Designing a minibinder against a bacterial DNA methyltransferase

A phenylalanine sits on one helix of this site, with acidic side chains and a leucine nearby. It belongs to the target, a bacterial adenine-specific DNA methyltransferase, of which the sequence here may be a single domain.

Target sequence: MADIYYRPDKFTQDMVAQMQGNIKTDRSPEDLLFQVLLDWGVDLTLPVGRETIKGNEVFFVDGNALAACFAKNGEVTEDFCKELAKREPLRIVFRDAGFKDDSVKINIQQIFKLMSPHTEVKTI

The starting binder, a helical miniprotein of 63 residues: SLPELVRRIQRLLRRGYRDKERVLRLAGLPESSRRLIMEAFPDESIRRVVVPIARYLWRQRAQ

Folding the sequences together gives this model.
Amino acid sequence: MADIYYRPDKFTQDMVAQMQGNIKTDRSPEDLLFQVLLDWGVDLTLPVGRETIKGNEVFFVDGNALAACFAKNGEVTEDFCKELAKREPLRIVFRDAGFKDDSVKINIQQIFKLMSPHTEVKTI
Amino acid sequence: SLPELVRRIQRLLRRGYRDKERVLRLAGLPESSRRLIMEAFPDESIRRVVVPIARYLWRQRAQ
Repeated sequence: MADIYYRPDKFTQDMVAQMQGNIKTDRSPEDLLFQVLLDWGVDLTLPVGRETIKGNEVFFVDGNALAACFAKNGEVTEDFCKELAKREPLRIVFRDAGFKDDSVKINIQQIFKLMSPHTEVKTI
Repeated sequence: SLPELVRRIQRLLRRGYRDKERVLRLAGLPESSRRLIMEAFPDESIRRVVVPIARYLWRQRAQ
């Protein structure tokens, strides 16, 4: 603990080592989140919470301002999205692969239209 | 600080800077730290470096 505070180059060495390990596991949900935030011009230092809702991991950036769910293989369900809509995020992002088919995708858009009409629903 | 470094890098990226060493230098990273990053990630773009830095910051805050 004390050695870290007195050795700024040690912080960089530790950070670089962890970054090298993490780059080898790119496409992690965390990596995808920060890529999206960077692409959208969102401040990367905003607080990010993580919750599991109906078995799916959801990131919440800056409270309810942005919700992100990178589930795939049809795991984004209507019941799950009803729970998400109760949070009233300003924006929510899903993966297109998270929807089983276009019918589910349309139904989910209608769920947000009914339950959280101000929410901008985006897919990547 | 690390949050300020990330914000300065993002600001430079929004202004169109893309050279990795120059961005890190202008963002205020000291020479020894810049060398470590440049040597560890020689072929990675600045965008491919700032994302892992932001993730590292987030993980440190979560502890």

Nothing here is measured in a lab, and every structure and outcome is a computed prediction. Each round changes a binder residue in the parent sequence, the best design so far, and is judged against it.

1. What does S33G do in the binder's third helix? It gives a better predicted binder and is carried forward. Ser33 rests against target Thr12 and hydrogen bonds to it, whereas glycine hardly reaches it. That bond appears dispensable, though the contacts do not explain the gain.

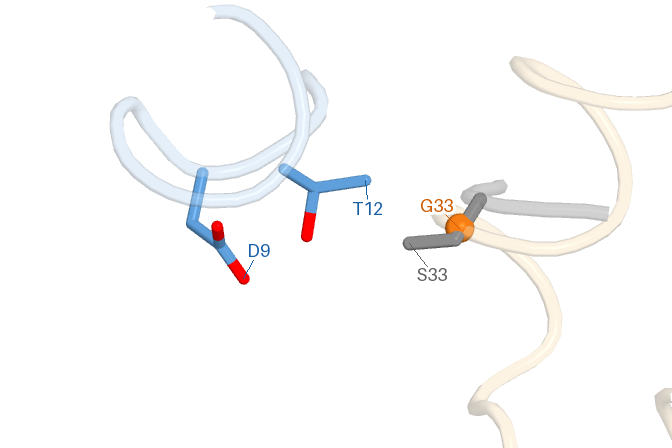
S33G, with the old side chain in gray, the new residue in orange, and target Asp9 and Thr12 in blue. Each close-up shows one of several predicted models, with close polar atoms joined by dashes; the text goes by what most predictions agree on, which may be fewer bonds.

2. How does W58R fare in the fourth helix? It is a far poorer predicted binder and is dropped. Trp58 lies against target Glu30, Phe34 and Val48 and hydrogen bonds to the Val48 backbone. With arginine, the binder cannot be placed reliably, so any reason is tentative, but the new positive charge may be unwelcome near target Arg50.

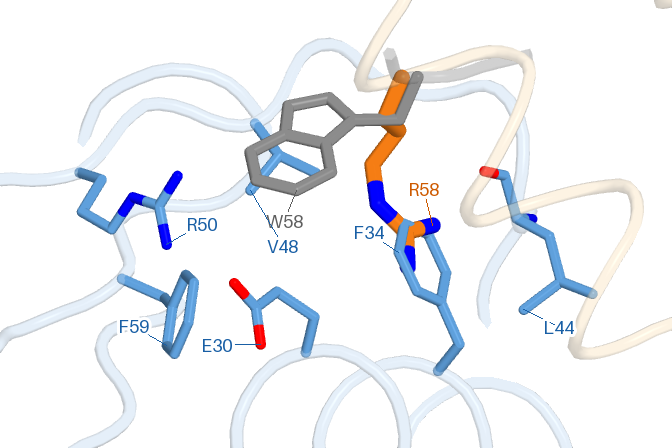
W58R, laid onto the parent sequence's pose, with target Glu30, Phe34, Val48 and Arg50.

3. What about R55M, one turn back along that helix? The result is a better predicted binder, which becomes the parent sequence. Arg55 forms a salt bridge with target Asp31 and a hydrogen bond with target Ser28. Methionine gives up both but still lies against target Asn22, Glu30, Asp31 and Phe34. A flexible nonpolar chain may suit the aromatic ring while avoiding the cost of partly burying a charge.

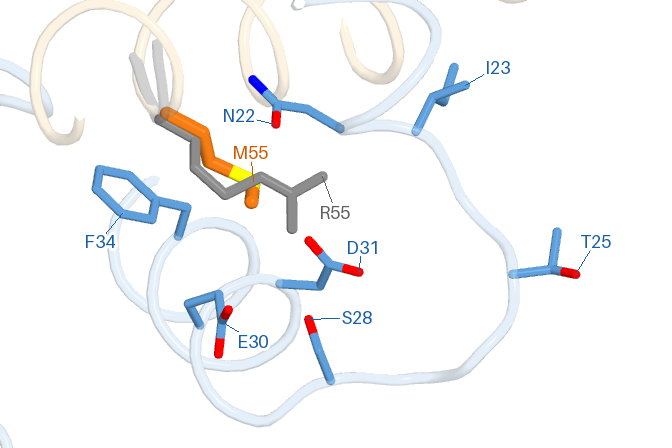
R55M among target Asn22, Ser28, Glu30, Asp31 and Phe34.

4. What follows from Y56V, next door? Predicted binding is about the same, so tyrosine stays. Its ring spans target Met15, Gln18 and Met19, while valine reaches only Gln18. Either the methionine contacts add little, or a new salt bridge from binder Arg48 to target Asp31 helps compensate.

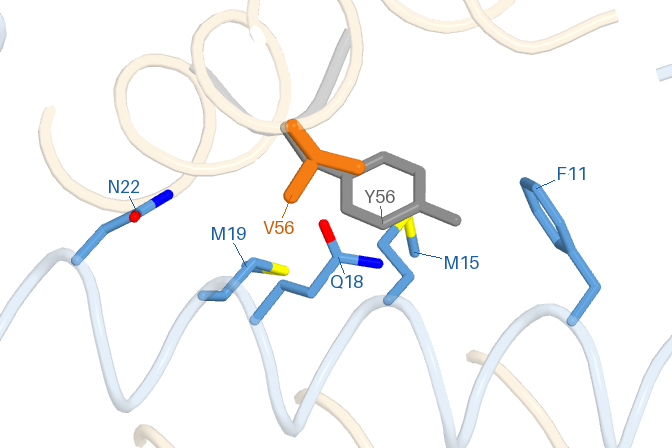
Y56V facing target Met15, Gln18 and Met19.

5. In the first helix, what is the effect of V6A? A far poorer predicted binder results, and valine is kept. Val6 fits against Leu44 and Thr45 in a target loop, but alanine only grazes Thr45. The branched side chain probably fills a space that a lone methyl group leaves open.

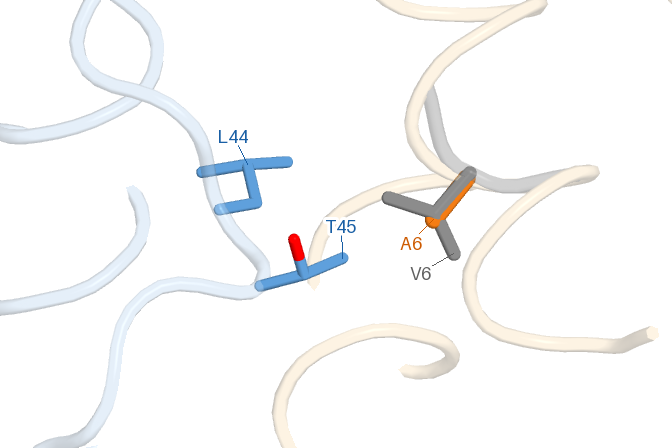
V6A beside target Leu44 and Thr45.

6. What happens when W58Y exchanges one aromatic ring for another? The prediction hardly moves, and the parent sequence stands. Tyrosine keeps contact with target Glu30, Phe34 and Val48, but loses Arg50, Phe59 and the bond to the Val48 backbone. Tryptophan's extra reach and hydrogen bond therefore seem unnecessary.

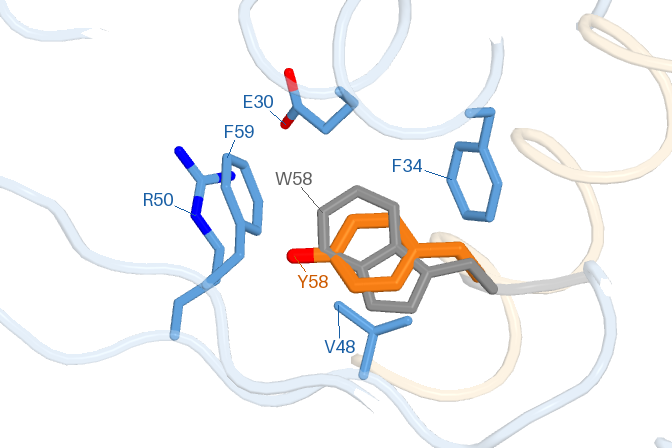
W58Y with target Glu30, Phe34, Val48, Arg50 and Phe59.

7. How does the third helix take L36A? It makes neither a better nor a poorer predicted binder and is not kept. Leucine leans on target Thr12, while alanine just brushes target Val16, which suggests that the Thr12 contact contributes little.

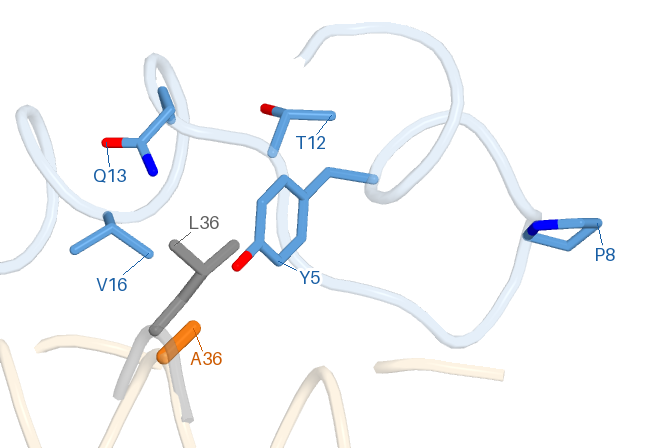
L36A near target Thr12, Gln13 and Val16.

8. What does a small polar side chain do in Y56T? Predicted binding stays level, and Tyr56 remains. Threonine loses target Met15 and Met19, keeps Gln18 and hydrogen bonds to Asn22. The bridge from binder Arg48 to target Asp31 appears again, with no net benefit.

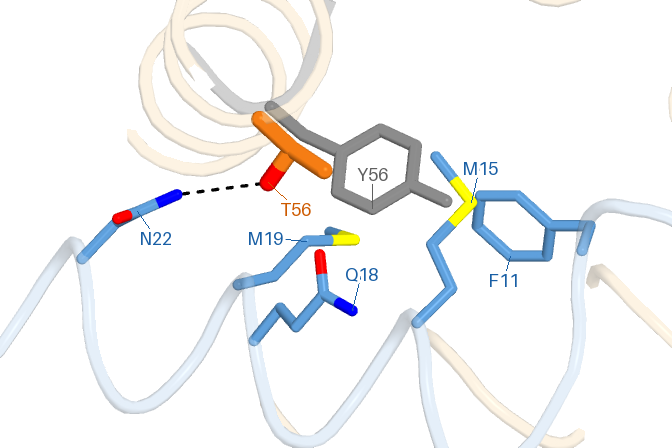
Y56T alongside target Met15, Gln18, Met19 and Asn22.

9. Where does V50E, in the fourth helix, lead? It yields a far poorer predicted binder and is discarded. Val50 nestles against target Leu38 and Leu44, while the glutamate variant has no trustworthy modelled arrangement. A likely reason is that a carboxylate would have to shed water beside leucines that offer it no polar partner.

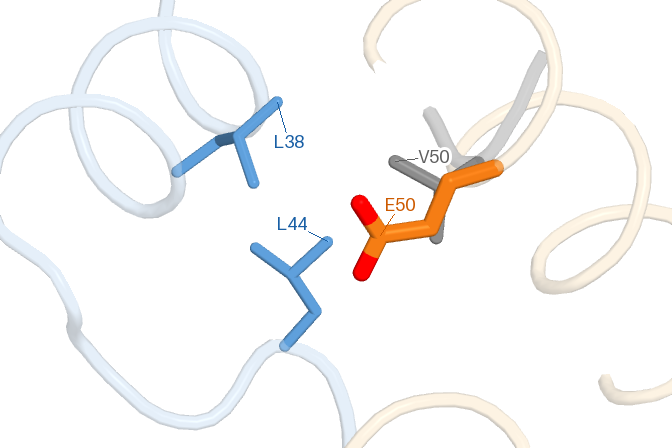
V50E, superimposed on the parent sequence's pose, with target Leu38 and Leu44.

10. What comes of P52L, within the same helix? This is a better predicted binder and the new parent sequence. Both residues contact target Met19 and Ile23, although a backbone hydrogen bond to target Asn22 disappears. Binder Phe41 gains contact with target Val16, and binder Arg48 pairs with target Asp31. Leucine may fit the nonpolar patch better, and it may steady the helix by supplying the backbone NH that proline lacks.

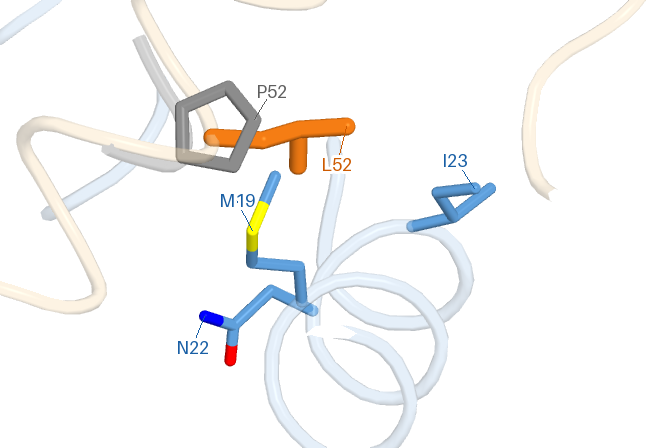
P52L against target Met19, Asn22 and Ile23.

11. Near the binder's C-terminus, what does Q60M do? It leaves predicted binding much as it is and is not adopted. Glutamine and methionine both merely skim target Gln18, so the added nonpolar surface seems to have little to cover.

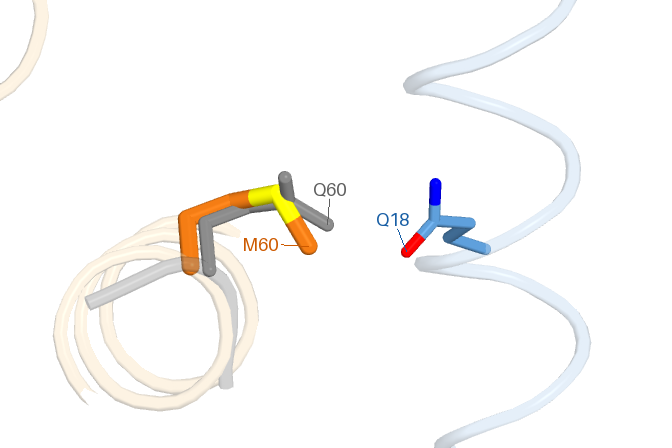
Q60M near target Gln18.

12. How does an acidic residue fare in W58D? The prediction is about level, and Trp58 stays. Aspartate loses tryptophan's contacts with target Glu30, Val48 and Phe59, but still touches Phe34 and forms a salt bridge with Arg50. That pairing may offset the lost surface, which would fit the poor showing of the oppositely charged arginine.

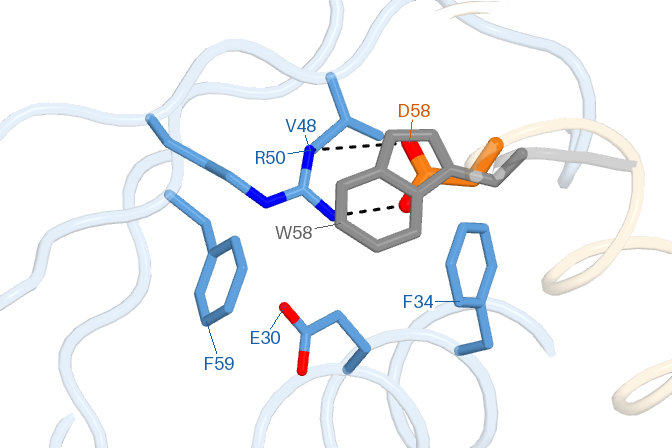
W58D with target Glu30, Phe34, Val48 and Arg50.

13. What is the outcome of Y56A? Modelled binding is again comparable, and the parent sequence is retained. Alanine loses target Met15 but keeps Gln18. Together with valine and threonine, it suggests that this position needs no aromatic ring.

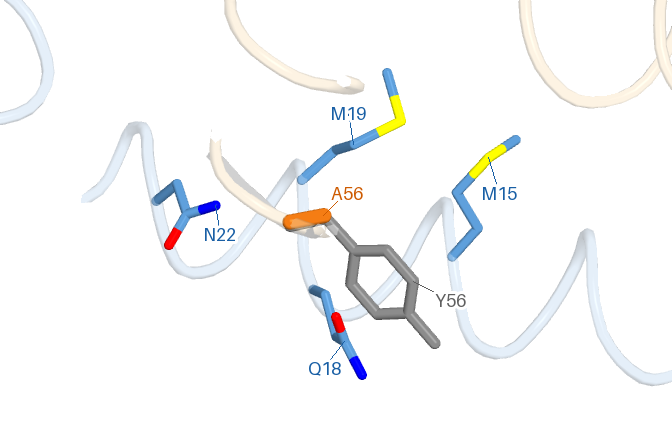
Y56A opposite target Met15 and Gln18.

14. And L36S, back in the third helix? It makes no real difference to predicted binding, so leucine remains. Leu36 now rests on target Thr12 and Gln13, whereas serine scarcely meets Thr12. Nonpolar bulk appears optional here.

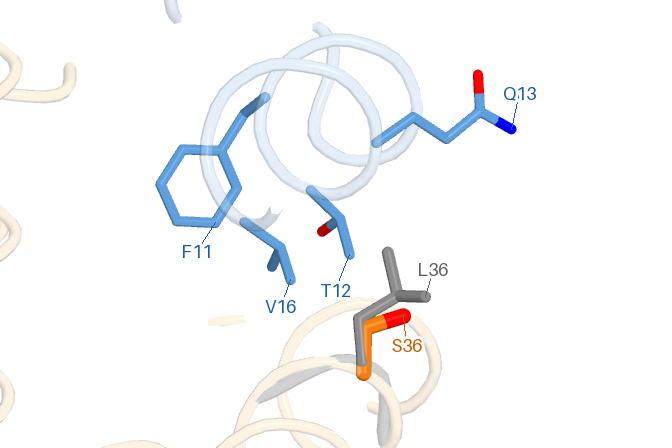
L36S beside target Thr12 and Gln13.

15. What happens when R47K swaps positive side chains in the fourth helix? The two designs are predicted to bind similarly, and arginine stays. Lysine preserves the contact with target Leu38 but loses the salt bridge to Asp39. That bridge may be worth little because water competes for both charges.

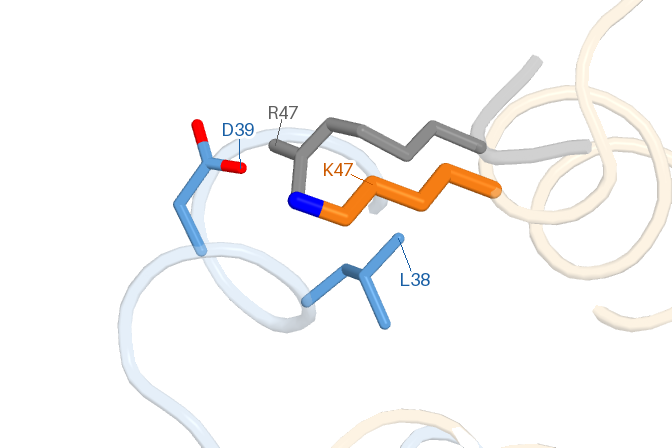
R47K next to target Leu38 and Asp39.

16. What does G33L do at the position changed in the first round? Predicted binding holds steady, and glycine is kept. Gly33 only grazes target Phe11, while leucine settles against target Thr12 and Met15. Elsewhere, binder Ile53 gains target Met15 and binder Leu2 loses target Phe11, so gains and losses may cancel.

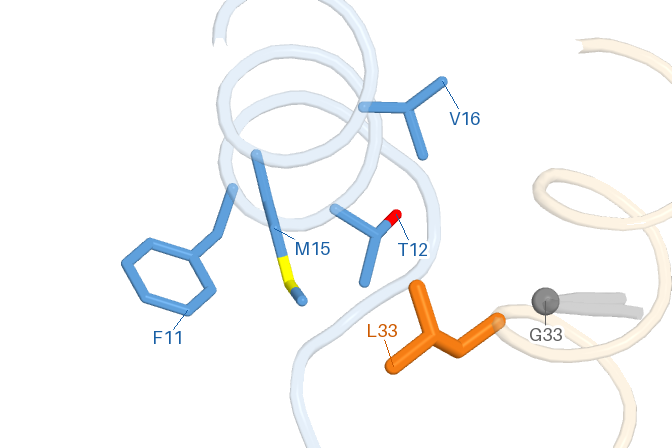
G33L among target Phe11, Thr12 and Met15.

17. How does L13D play out in the first helix? It is about as good a predicted binder and is not carried forward. Both residues are barely within reach of target Leu38. Unlike a charge at binder position 50, this one can probably stay in water.

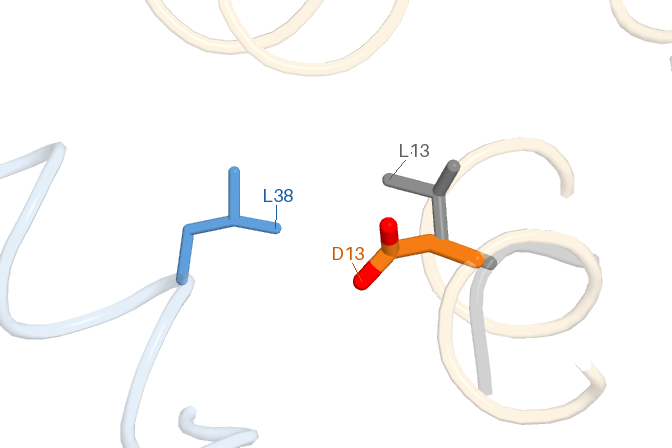
L13D near target Leu38.

18. What does the longer side chain of L36M bring? The prediction is essentially unchanged, as is the parent sequence. Methionine adds target Phe11 and Val16 to leucine's contacts with Thr12 and Gln13. Neither adding nor removing contact at this position has made an appreciable difference.

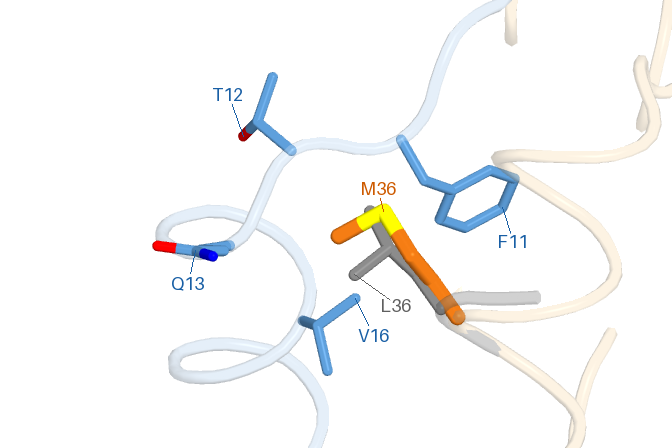
L36M with target Phe11, Thr12, Gln13 and Val16.

19. What results from A54Y, midway along the fourth helix? The variant is a far poorer predicted binder and is set aside. Ala54 sits against target Phe34 and Leu44. Tyrosine keeps both, reaches Thr45 and hydrogen bonds to the Leu44 backbone. However, binder Pro3 and Val6 lose their contact with target Thr45, and binder Arg7 no longer rests on target Asp43. The large ring probably wedges the first helix away from this loop.

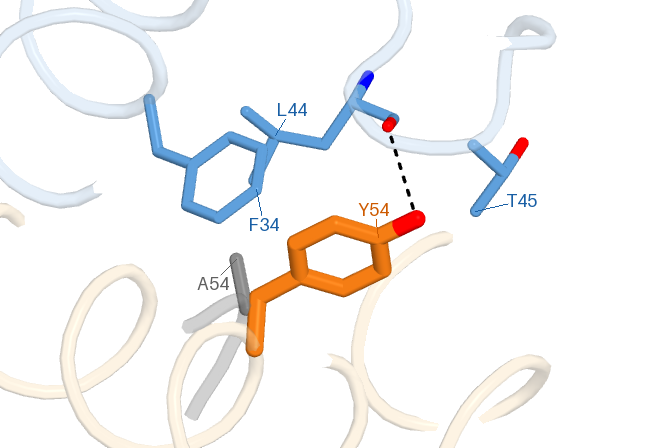
A54Y against target Phe34, Leu44 and Thr45.

The best design overall carries S33G+R55M+P52L. It is a far better predicted binder than the starting design, and its interface is modelled with confidence.

Final sequence: SLPELVRRIQRLLRRGYRDKERVLRLAGLPESGRRLIMEAFPDESIRRVVVLIAMYLWRQRAQ

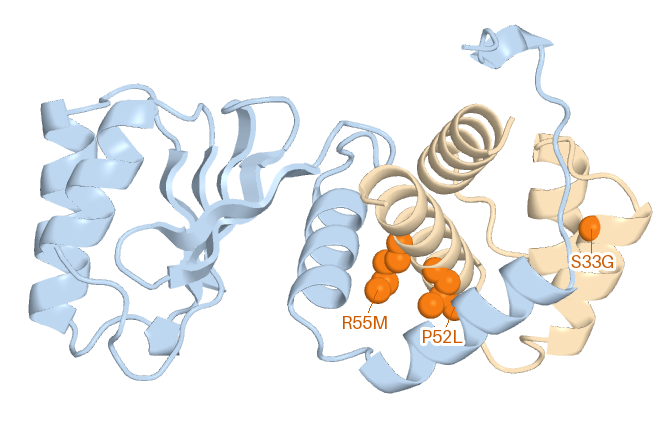
The final complex, with the target in pale blue, the binder in pale orange and the side chains that differ from the start as orange spheres.

What, then, does this target want from a binder? The predictions favor a close nonpolar fit around target Phe34, Leu38, Leu44 and Thr45, supplied by valines at binder positions 6 and 50 and a small alanine at 54. They prefer methionine to arginine at 55, beside target Phe34, and leucine to proline at 52, against target Met19 and Ile23. Binder position 58 accepts tryptophan, tyrosine or an aspartate that pairs with target Arg50. At 33, glycine is favored over serine, and leucine does about as well as glycine.

Binder positions 13, 36, 47, 56 and 60 tolerate the changes tried. Binder Arg7, Gln10 and Arg61 hydrogen bond to the target loop around Leu44, and binder Phe41 covers the patch around target Met19, but their importance is untested. The predictions argue against shrinking Val6, putting an acid at 50, crowding 54 with a large ring or placing arginine at 58.